A tyrosine at the end of a helix, just ahead of a cysteine-isoleucine-proline loop, marked the binding site on UPF0758 protein FN0909 from Fusobacterium nucleatum subsp. nucleatum. Nearby ran a hydrophobic helix face edged with charges.

Target sequence: MSEKDNQGHRERIREKFFNNGIDGFAEYEILELLLTYCIPRKDTKPIAKELLNKFKSLDNVFKASFDKLSTIDGLGKNSITFLKLLGELPSIIYKDELKNKKLIDKETLKISNKDILLKYLRNKIGYEEIEKFYVIYLSSSNEVIEFEENSVGTLDRSSVYPREIYKKVINLNAKSIILAHNHPSDNITPSKSDIELTNEIAKGLKNFGALLIEHIIITKNSYFSFLEEGLI

Starting minibinder, 76 residues: MKLFKFLFDLTNEEVLEVFYRILKEYGSSEMKKFWERLKEFVESSDDEEFSQDAMRFVLAILLYLKFKWFDDEEEQ

Computed backbone of the complex, before any changes:
């Protein structure tokens, strides 16, 4: 493609976005637009189409590993880094929203911003290929103190040590926590050991005057809530 | 897309100052870490003007999402 023809294409897709937003864009056109910001002077349409052909959705593209993205002809270290940075933006925004809000409704003792919490968890761990555990520590005013990835995975396994959670509760002067983890299989059903670990942590927290409010299992497509299902 | 046009009308130094002021007054530690990674990405590029366009695009999206700059003002 000549430099003049390619420059015109890049300018037209950006102008379409400036004038109309994302409405009317096919998924590959969204990627085509984004790639113009990380791949100079090339026609990005073929690369965008190959990305969707191999990964099947925008979400999969943004959550794909560096190694898998490297298989796409025309993507290099810089373009892959840019795509990874864009994929992280939603979790940064959701985390900030969760920190600035009271997560627990005082009257119902339920999570008041569950949709935002689920979006954050799905973006953060819903696409992980191994199990990862997350702990959210809450103050007596039901505000987030800290988000902690509390998984020690060496291979395709992770371990949760209740003692380390209790230490953190004491050190942060937290009054409640929320547990979360993913199932790479996309199966939201809690295992027997998930239930046993949840019960163990809940009992131990009571000894410190703290509460386990919720345990969420998150996947790419769904979630399971221990609280909603009456297991807490 | 007023925020997008606004950022693209500024000089590179003005973009950095606008973002630093917003980040200092309203930014979380997570936003500050993301900003440093974005700066590193821009500094690693061989094409400075091109990478500044990428920075402006990402900053516009971040500011829109974080502050809901236009949606909250329209929902009064």
């Amino acid at each position: 493609m000549s430099e003049k023809d390619n420059q015109g294409h890049r300018e037209r897709i950006r102008e379409k976005f400036f004038n109309n937003g994302i409405d009317g864009f096919a998924e590959y056109e969204i990627l085509e637009l984004l790639l113009t910001y990380c791949i100079p002077r090339k026609d990005t349409k073929p690369i965008a189409k190959e990305l969707l052909n191999k990964f099947k959705s925008l979400d999969n593209v943004f959550k794909a590993s560096f190694d898998k993205l490297s298989t796409i002809d025309g993507l290099g270290k810089n373009s892959i880094t840019f795509l990874k940075l864009l994929g992280e933006l939603p979790s940064i925004i959701y985390k900030d929203e969760l920190k600035n809000k009271k997560l627990i409704d005082k009257e119902t003792l339920k999570i008041s911003n569950k949709d935002i919490l689920l979006k954050y968890l799905r973006n953060k761990i819903g696409y992980e290929e191994i199990e990862k555990f997350y702990v959210i520590y809450l103050s007596s005013s039901n505000e987030v103190i800290e988000f902690e990835e509390n998984s020690v995975g060496t291979l395709d396994r992770s371990s949760v040590y209740p003692r380390e959670i209790y230490k953190k509760v004491i050190n942060l002067n937290a009054k409640s926590i929320i547990l979360a983890h993913n199932h790479p299989s996309d199966n939201i059903t809690p295992s027997k050991s998930d239930i046993e670990l949840t019960n163990e942590i809940a009992k131990g927290l009571k000894n410190f005057g703290a509460l386990l409010i919720e345990h969420i299992i998150i996947t790419k497509n769904s979630y399971f809530s221990f609280l909603e299902e009456g297991l807490i | 897309m007023k925020l997008f046009k606004f950022l693209f009308d500024l000089t590179n130094e003005e973009v950095l100052e606008v973002f630093y002021r917003i980040l200092k007054e309203y930014g979380s530690s997570e936003m500050k870490k993301f900003w440093e990674r974005l700066k590193e990405f821009v500094e690693s590029s061989d094409d400075e003007e091109f990478s500044q366009d990428a920075m402006r695009f990402v900053l516009a999206i971040l500011l829109y999402l974080k502050f809901k700059w236009f949606d909250d003002e329209e929902e009064q």

All structures and binding effects described here were computed, and none was measured. Each mutant was made from, and compared with, the best design so far, called the baseline.

The first mutant combined Phe41→Gln, Val58→Ser and Lys66→Leu. Binder Phe41 had rested on target Asn78, Thr81, Phe82 and Leu85, Val58 had touched the same phenylalanine, and Lys66 had formed a salt bridge with target Asp96. Predicted binding was weaker. No reliable pose emerged, but making two hydrophobic contacts polar and removing a charge pair were both plausible costs.

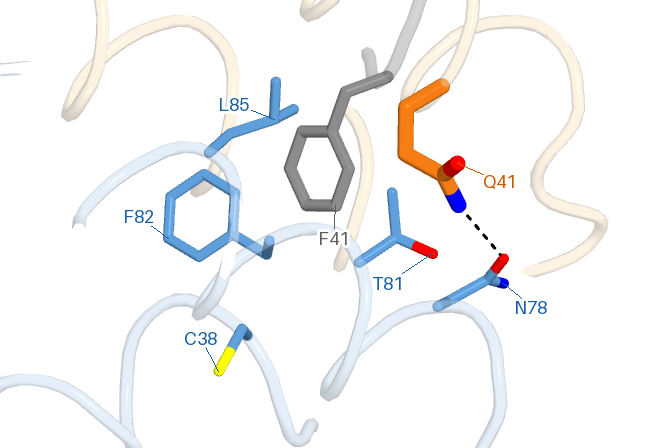
Phe41→Gln near target Asn78, Phe82 and Leu85, with the old side chain gray, the new one orange and target residues blue. Only one of the repeated predictions is pictured each time, with dashes for its possible hydrogen bonds; the text counts only contacts that most of the models share.

Next came Phe34→Asp, Phe50→Leu, Phe57→His and Ile61→Val. Binder Phe34 had covered target Leu85, Leu89 and Ile92; Phe50 had lain along target Thr36 to Pro40; Phe57 had met target Phe17, Leu34 and Tyr37; and Ile61 had grazed target Leu89. This mutant was predicted to bind worse and could not be placed with confidence. Burying aspartate among aliphatic side chains was a likely penalty, though it was not tested alone.

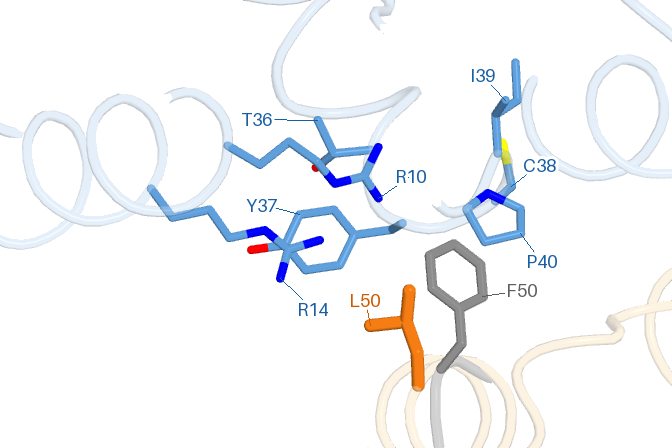
Phe50→Leu beside target Thr36 to Pro40.

Phe50→Met changed only the binder residue lying along target Thr36 to Pro40. Predicted affinity increased greatly, and this became the baseline. Methionine packed against target Tyr37, Cys38, Ile39 and Pro40, while binder Phe41, Asp47 and Asp53 gained contacts with target Cys38, Pro40 and Tyr37, respectively. A flexible, unbranched hydrophobic chain probably followed the loop better than a rigid ring, letting its neighbors settle closer.

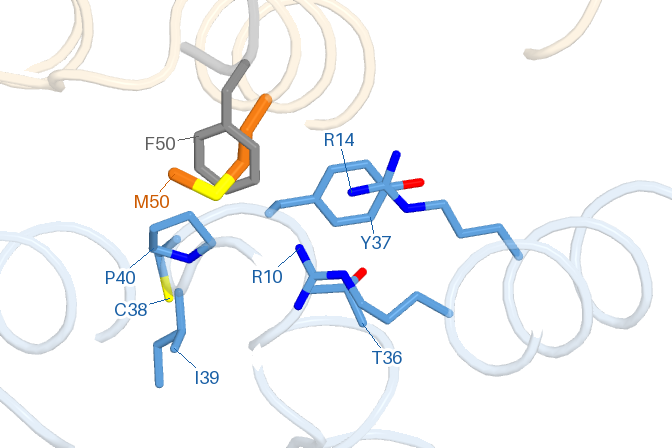
Phe50→Met beside target Tyr37, Cys38, Ile39 and Pro40.

The Met50 baseline then received Arg37→Leu, Phe41→Leu, Phe57→Met and Leu65→Asp. Binder Arg37 had paired with target Glu88, both phenylalanines had occupied largely hydrophobic patches, and Leu65 had touched target Ile93. Predicted affinity decreased. The pose shifted, the salt bridges to target Glu88 and Arg41 disappeared, and Asp65 sat near target Glu97, where like charges probably repelled. A new bridge from binder Lys33 to target Glu88 apparently could not compensate.

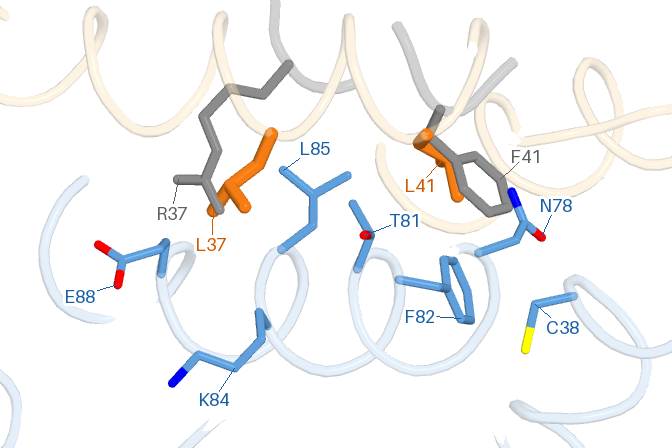
Phe41→Leu and Arg37→Leu near target Phe82, Leu85 and Glu88.

Another mutant carried Phe8→Ile, Glu30→Ser, Phe41→Ile and Ser45→Asn. Binder Phe8 had touched target Phe18, Glu30 had paired with target Lys95, Phe41 had contacted target Cys38, Asn78 and Phe82, and Ser45 had skimmed that asparagine. Predicted binding was far weaker. Ile8 lost steady contact, Ser30 lost the salt bridge, and Ile41 no longer reached target Cys38 or Phe82. Together these losses probably outweighed a new hydrogen bond from Asn45 to the backbone of target Cys38.

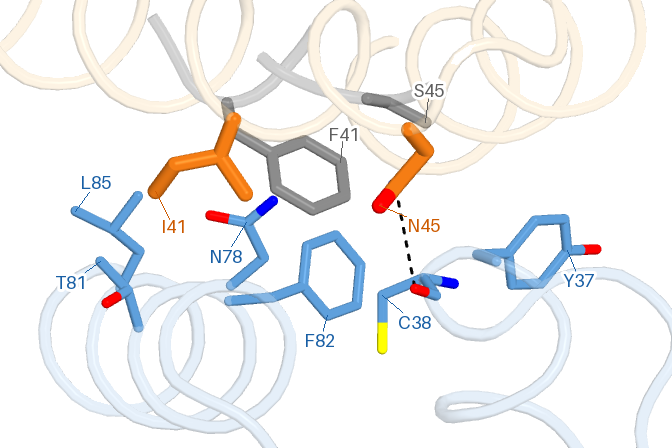
Phe41→Ile and Ser45→Asn near target Cys38, Asn78 and Phe82.

Lys5→Arg, Leu23→Ala, Met50→Gln and Ala54→Gly followed. Binder Lys5 had brushed target Phe18 and Asn19, Leu23 had made no lasting contact, Met50 had lined the target loop, and Ala54 had sat against target Tyr37 and Phe82. The combination was predicted to bind worse. Yet Arg5 paired with target Glu15, and Gln50 hydrogen-bonded to target Arg10 and the backbone of Thr36 and Tyr37. Such bonds may not have repaid the cost of stripping water from glutamine, and Gly54 also gave up packing.

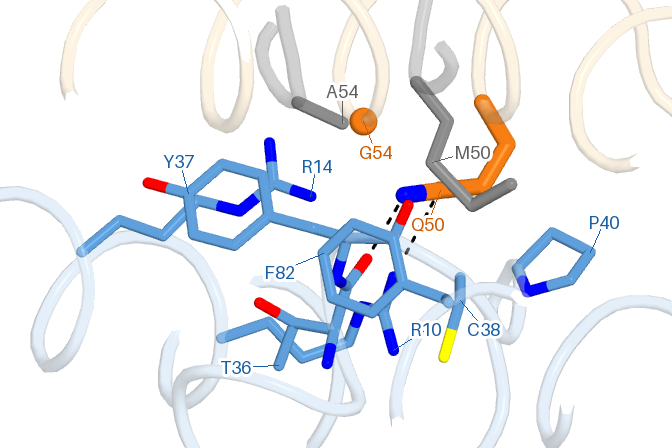
Met50→Gln and Ala54→Gly near target Arg10, Tyr37 and Phe82.

Of the binder residues replaced in Tyr26→Phe, Leu62→Phe and Trp69→Val, only Leu62 had reached the target, lightly touching Leu89 and Ile93. Predicted binding was stronger, and all three substitutions entered the baseline. Phe62 packed against both target residues, suggesting that its larger ring filled spare room, although its contribution was not isolated. Elsewhere, binder Phe8 gained contact with target Tyr37.

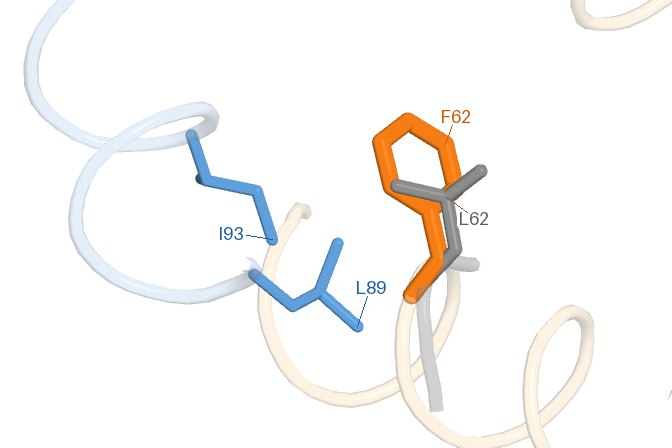
Leu62→Phe beside target Leu89 and Ile93.

Lys66→Val replaced a binder lysine that bridged to target Asp96 and Glu97. Predicted affinity decreased. Valine found target Ile93, but that small hydrophobic contact seemed a poor trade for a positive charge beside two carboxylates.

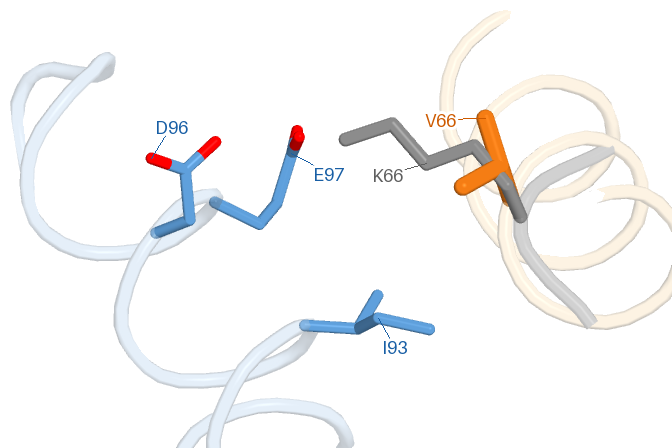
Lys66→Val near target Ile93, Asp96 and Glu97.

Ser45→Asn was then tried alone, at a binder loop position just within reach of target Asn78. Predicted binding was essentially unchanged, so the baseline stood. Asparagine made no persistent contact, suggesting that the earlier loss had owed more to its companion substitutions.

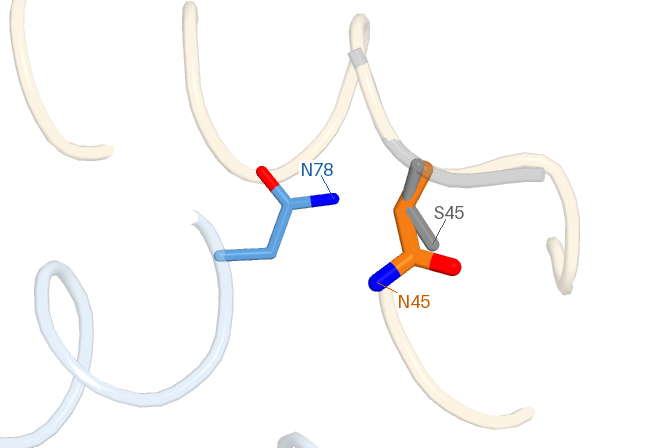
Ser45→Asn near target Asn78.

Lys33→Arg altered a binder helix residue with no regular partner on the target. Predicted affinity stayed about level, and the substitution was not kept. Arginine preserved the charge and likewise found no partner.

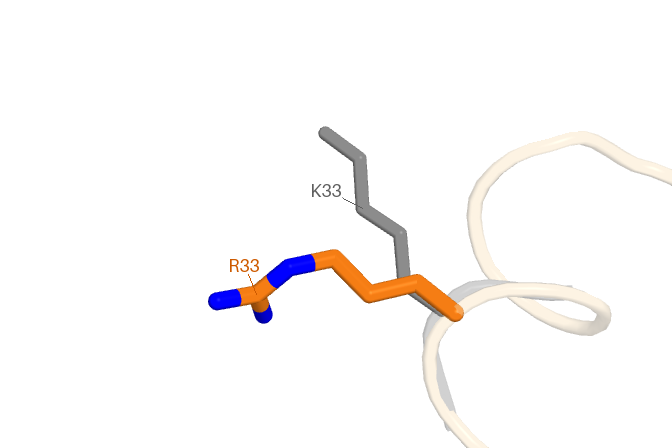
Lys33→Arg, with no target residue close enough to draw.

The next mutant joined Phe4→Pro, Glu30→Gln, Lys33→Arg and Ala54→Gly. Binder Phe4 had covered target Phe17 and Phe18, Glu30 had paired with target Lys95, Lys33 had been free, and Ala54 had touched target Tyr37 and Phe82. It was predicted to bind better, and all four substitutions were carried forward.

Pro4 made no steady contact, but binder Leu3 took over both target phenylalanines, and Lys2 hydrogen-bonded to the backbone of target Asn19. Gln30 hydrogen-bonded to target Lys95 and packed against Ile92 beside it. The rearranged binder tail and the glutamine may have offset looser packing at Gly54, though no single substitution could be credited.

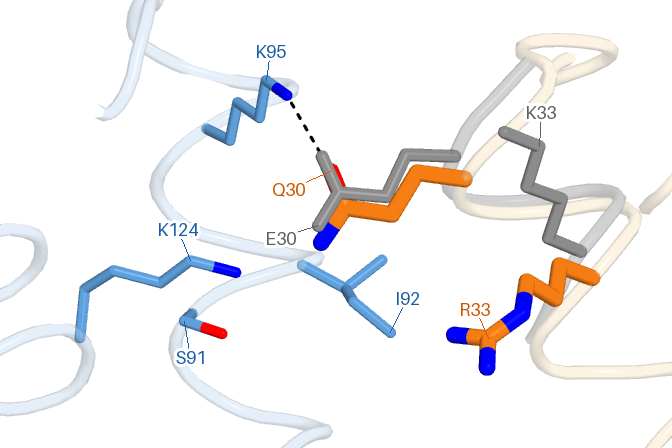
Glu30→Gln and Lys33→Arg, with target Ile92, Lys95 and Lys124.

Ser29→Asp, Arg37→Leu and Ser44→Leu were made together. Binder Ser29 had lacked a stable contact, Arg37 had lain on target Leu85 while pairing with Glu88, and Ser44 had hydrogen-bonded to target Asn78. Predicted affinity decreased sharply. Leu37 still touched target Leu85, and Leu44 met target Lys77 and Asn78, but neither could supply the lost polar interactions, a likely reason for the decline.

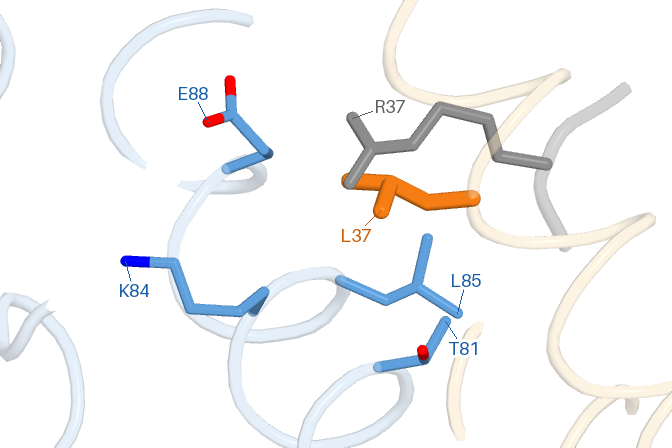
Arg37→Leu near target Lys84, Leu85 and Glu88.

Then came Phe8→Met, Asp47→Leu, Met50→Gln and Asp53→Gly. Binder Phe8 had touched target Phe18 and Tyr37, Met50 had followed the target loop, and Asp47 and Asp53 had paired with target Arg41 and Arg14, respectively. The mutant was predicted to bind far worse. Its pose was too uncertain to interpret, but removing both acids while making position 50 polar plausibly undermined the hold on this region.

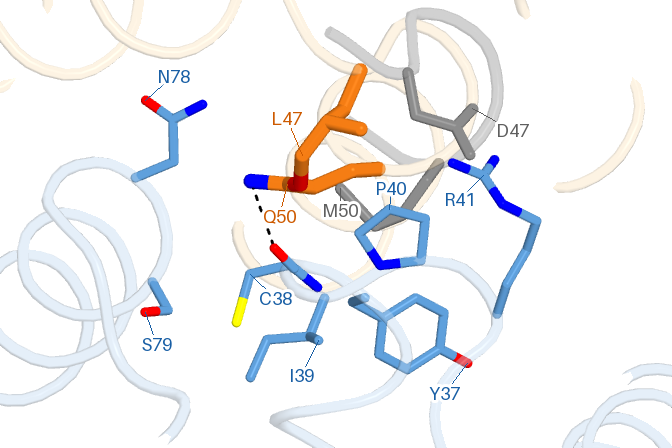
Met50→Gln and Asp47→Leu near target Tyr37, Pro40 and Arg41.

Lys5→Arg, Asp47→Gly, Met50→Arg and Phe70→Leu formed another mutant. Binder Lys5 had leaned on target Phe18, Asp47 and Met50 had held the target loop, and Phe70 had made no consistent contact. Predicted binding was much weaker. Although Arg5 paired with target Glu15, Gly47 lost target Pro40 and Arg41, and Arg50 left the loop for target Asn78. A hydrophobic patch flanked by arginines probably made a poor home for another positive charge.

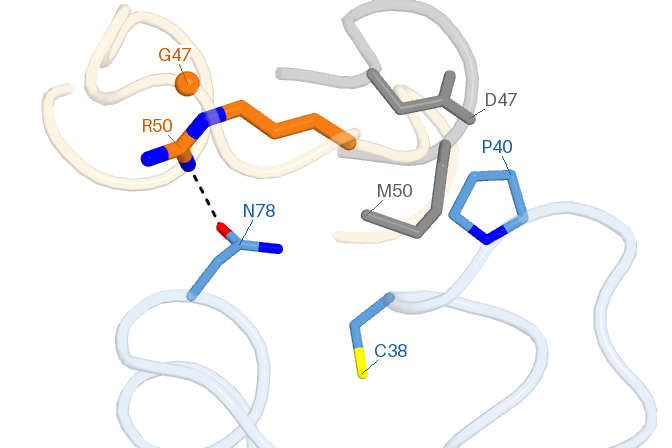
Met50→Arg and Asp47→Gly near target Cys38, Pro40 and Asn78, with the old binder laid onto the new pose.

Arg37→Leu was also made alone, replacing the binder's partner for target Leu85 and Glu88. Predicted affinity decreased. Leucine packed against target Lys84, Leu85 and Glu88, and binder Glu40 gained a salt bridge to target Lys77. Neither appeared to replace the arginine's charge pair, consistent with both earlier mutants containing this substitution.

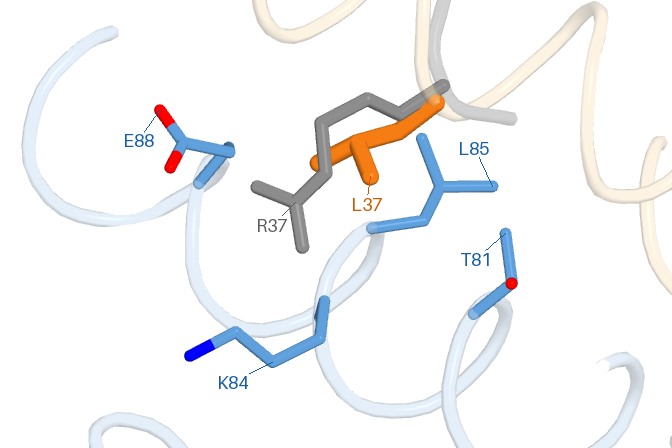
Arg37→Leu near target Lys84, Leu85 and Glu88, with the old binder laid onto the new pose.

The best design overall carried Phe4→Pro, Tyr26→Phe, Glu30→Gln, Lys33→Arg, Phe50→Met, Ala54→Gly, Leu62→Phe and Trp69→Val. It was predicted to bind far better than the start, with moderate confidence in its modelled interface.

Final sequence: MKLPKFLFDLTNEEVLEVFYRILKEFGSSQMKRFWERLKEFVESSDDEEMSQDGMRFVLAIFLYLKFKVFDDEEEQ

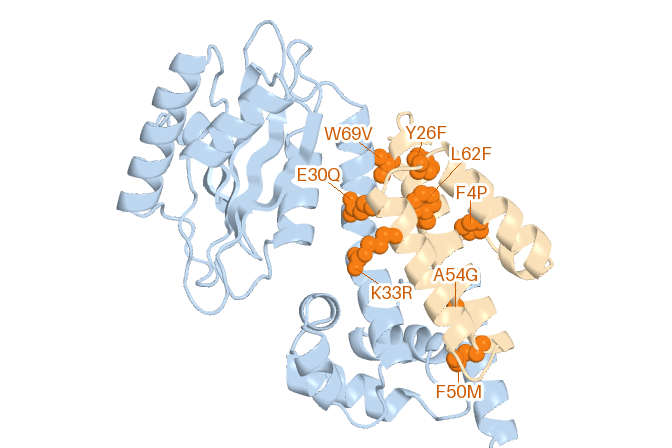
The final complex, with the target pale blue, the binder pale orange and side chains that differ from the start as orange spheres.

Most clearly, the predictions favored a flexible hydrophobic side chain, methionine, at binder position 50, against target Tyr37 to Pro40. On the less direct evidence of combined substitutions, they favored phenylalanines at binder positions 34, 41 and 62 along the target's Phe82 to Ile93 helix face, and at 8 and 57 against target Phe18 and Tyr37.

Around this core, they favored complementary charges: binder Arg37 for target Glu88, Lys66 for target Asp96 and, less certainly, Asp47 and Asp53 for target Arg41 and Arg14. They disfavored exchanging those salt bridges for hydrophobic contacts, and went against mutants that shrank binder Phe41, made position 50 polar or charged, or put an acid at position 65 beside target Glu97.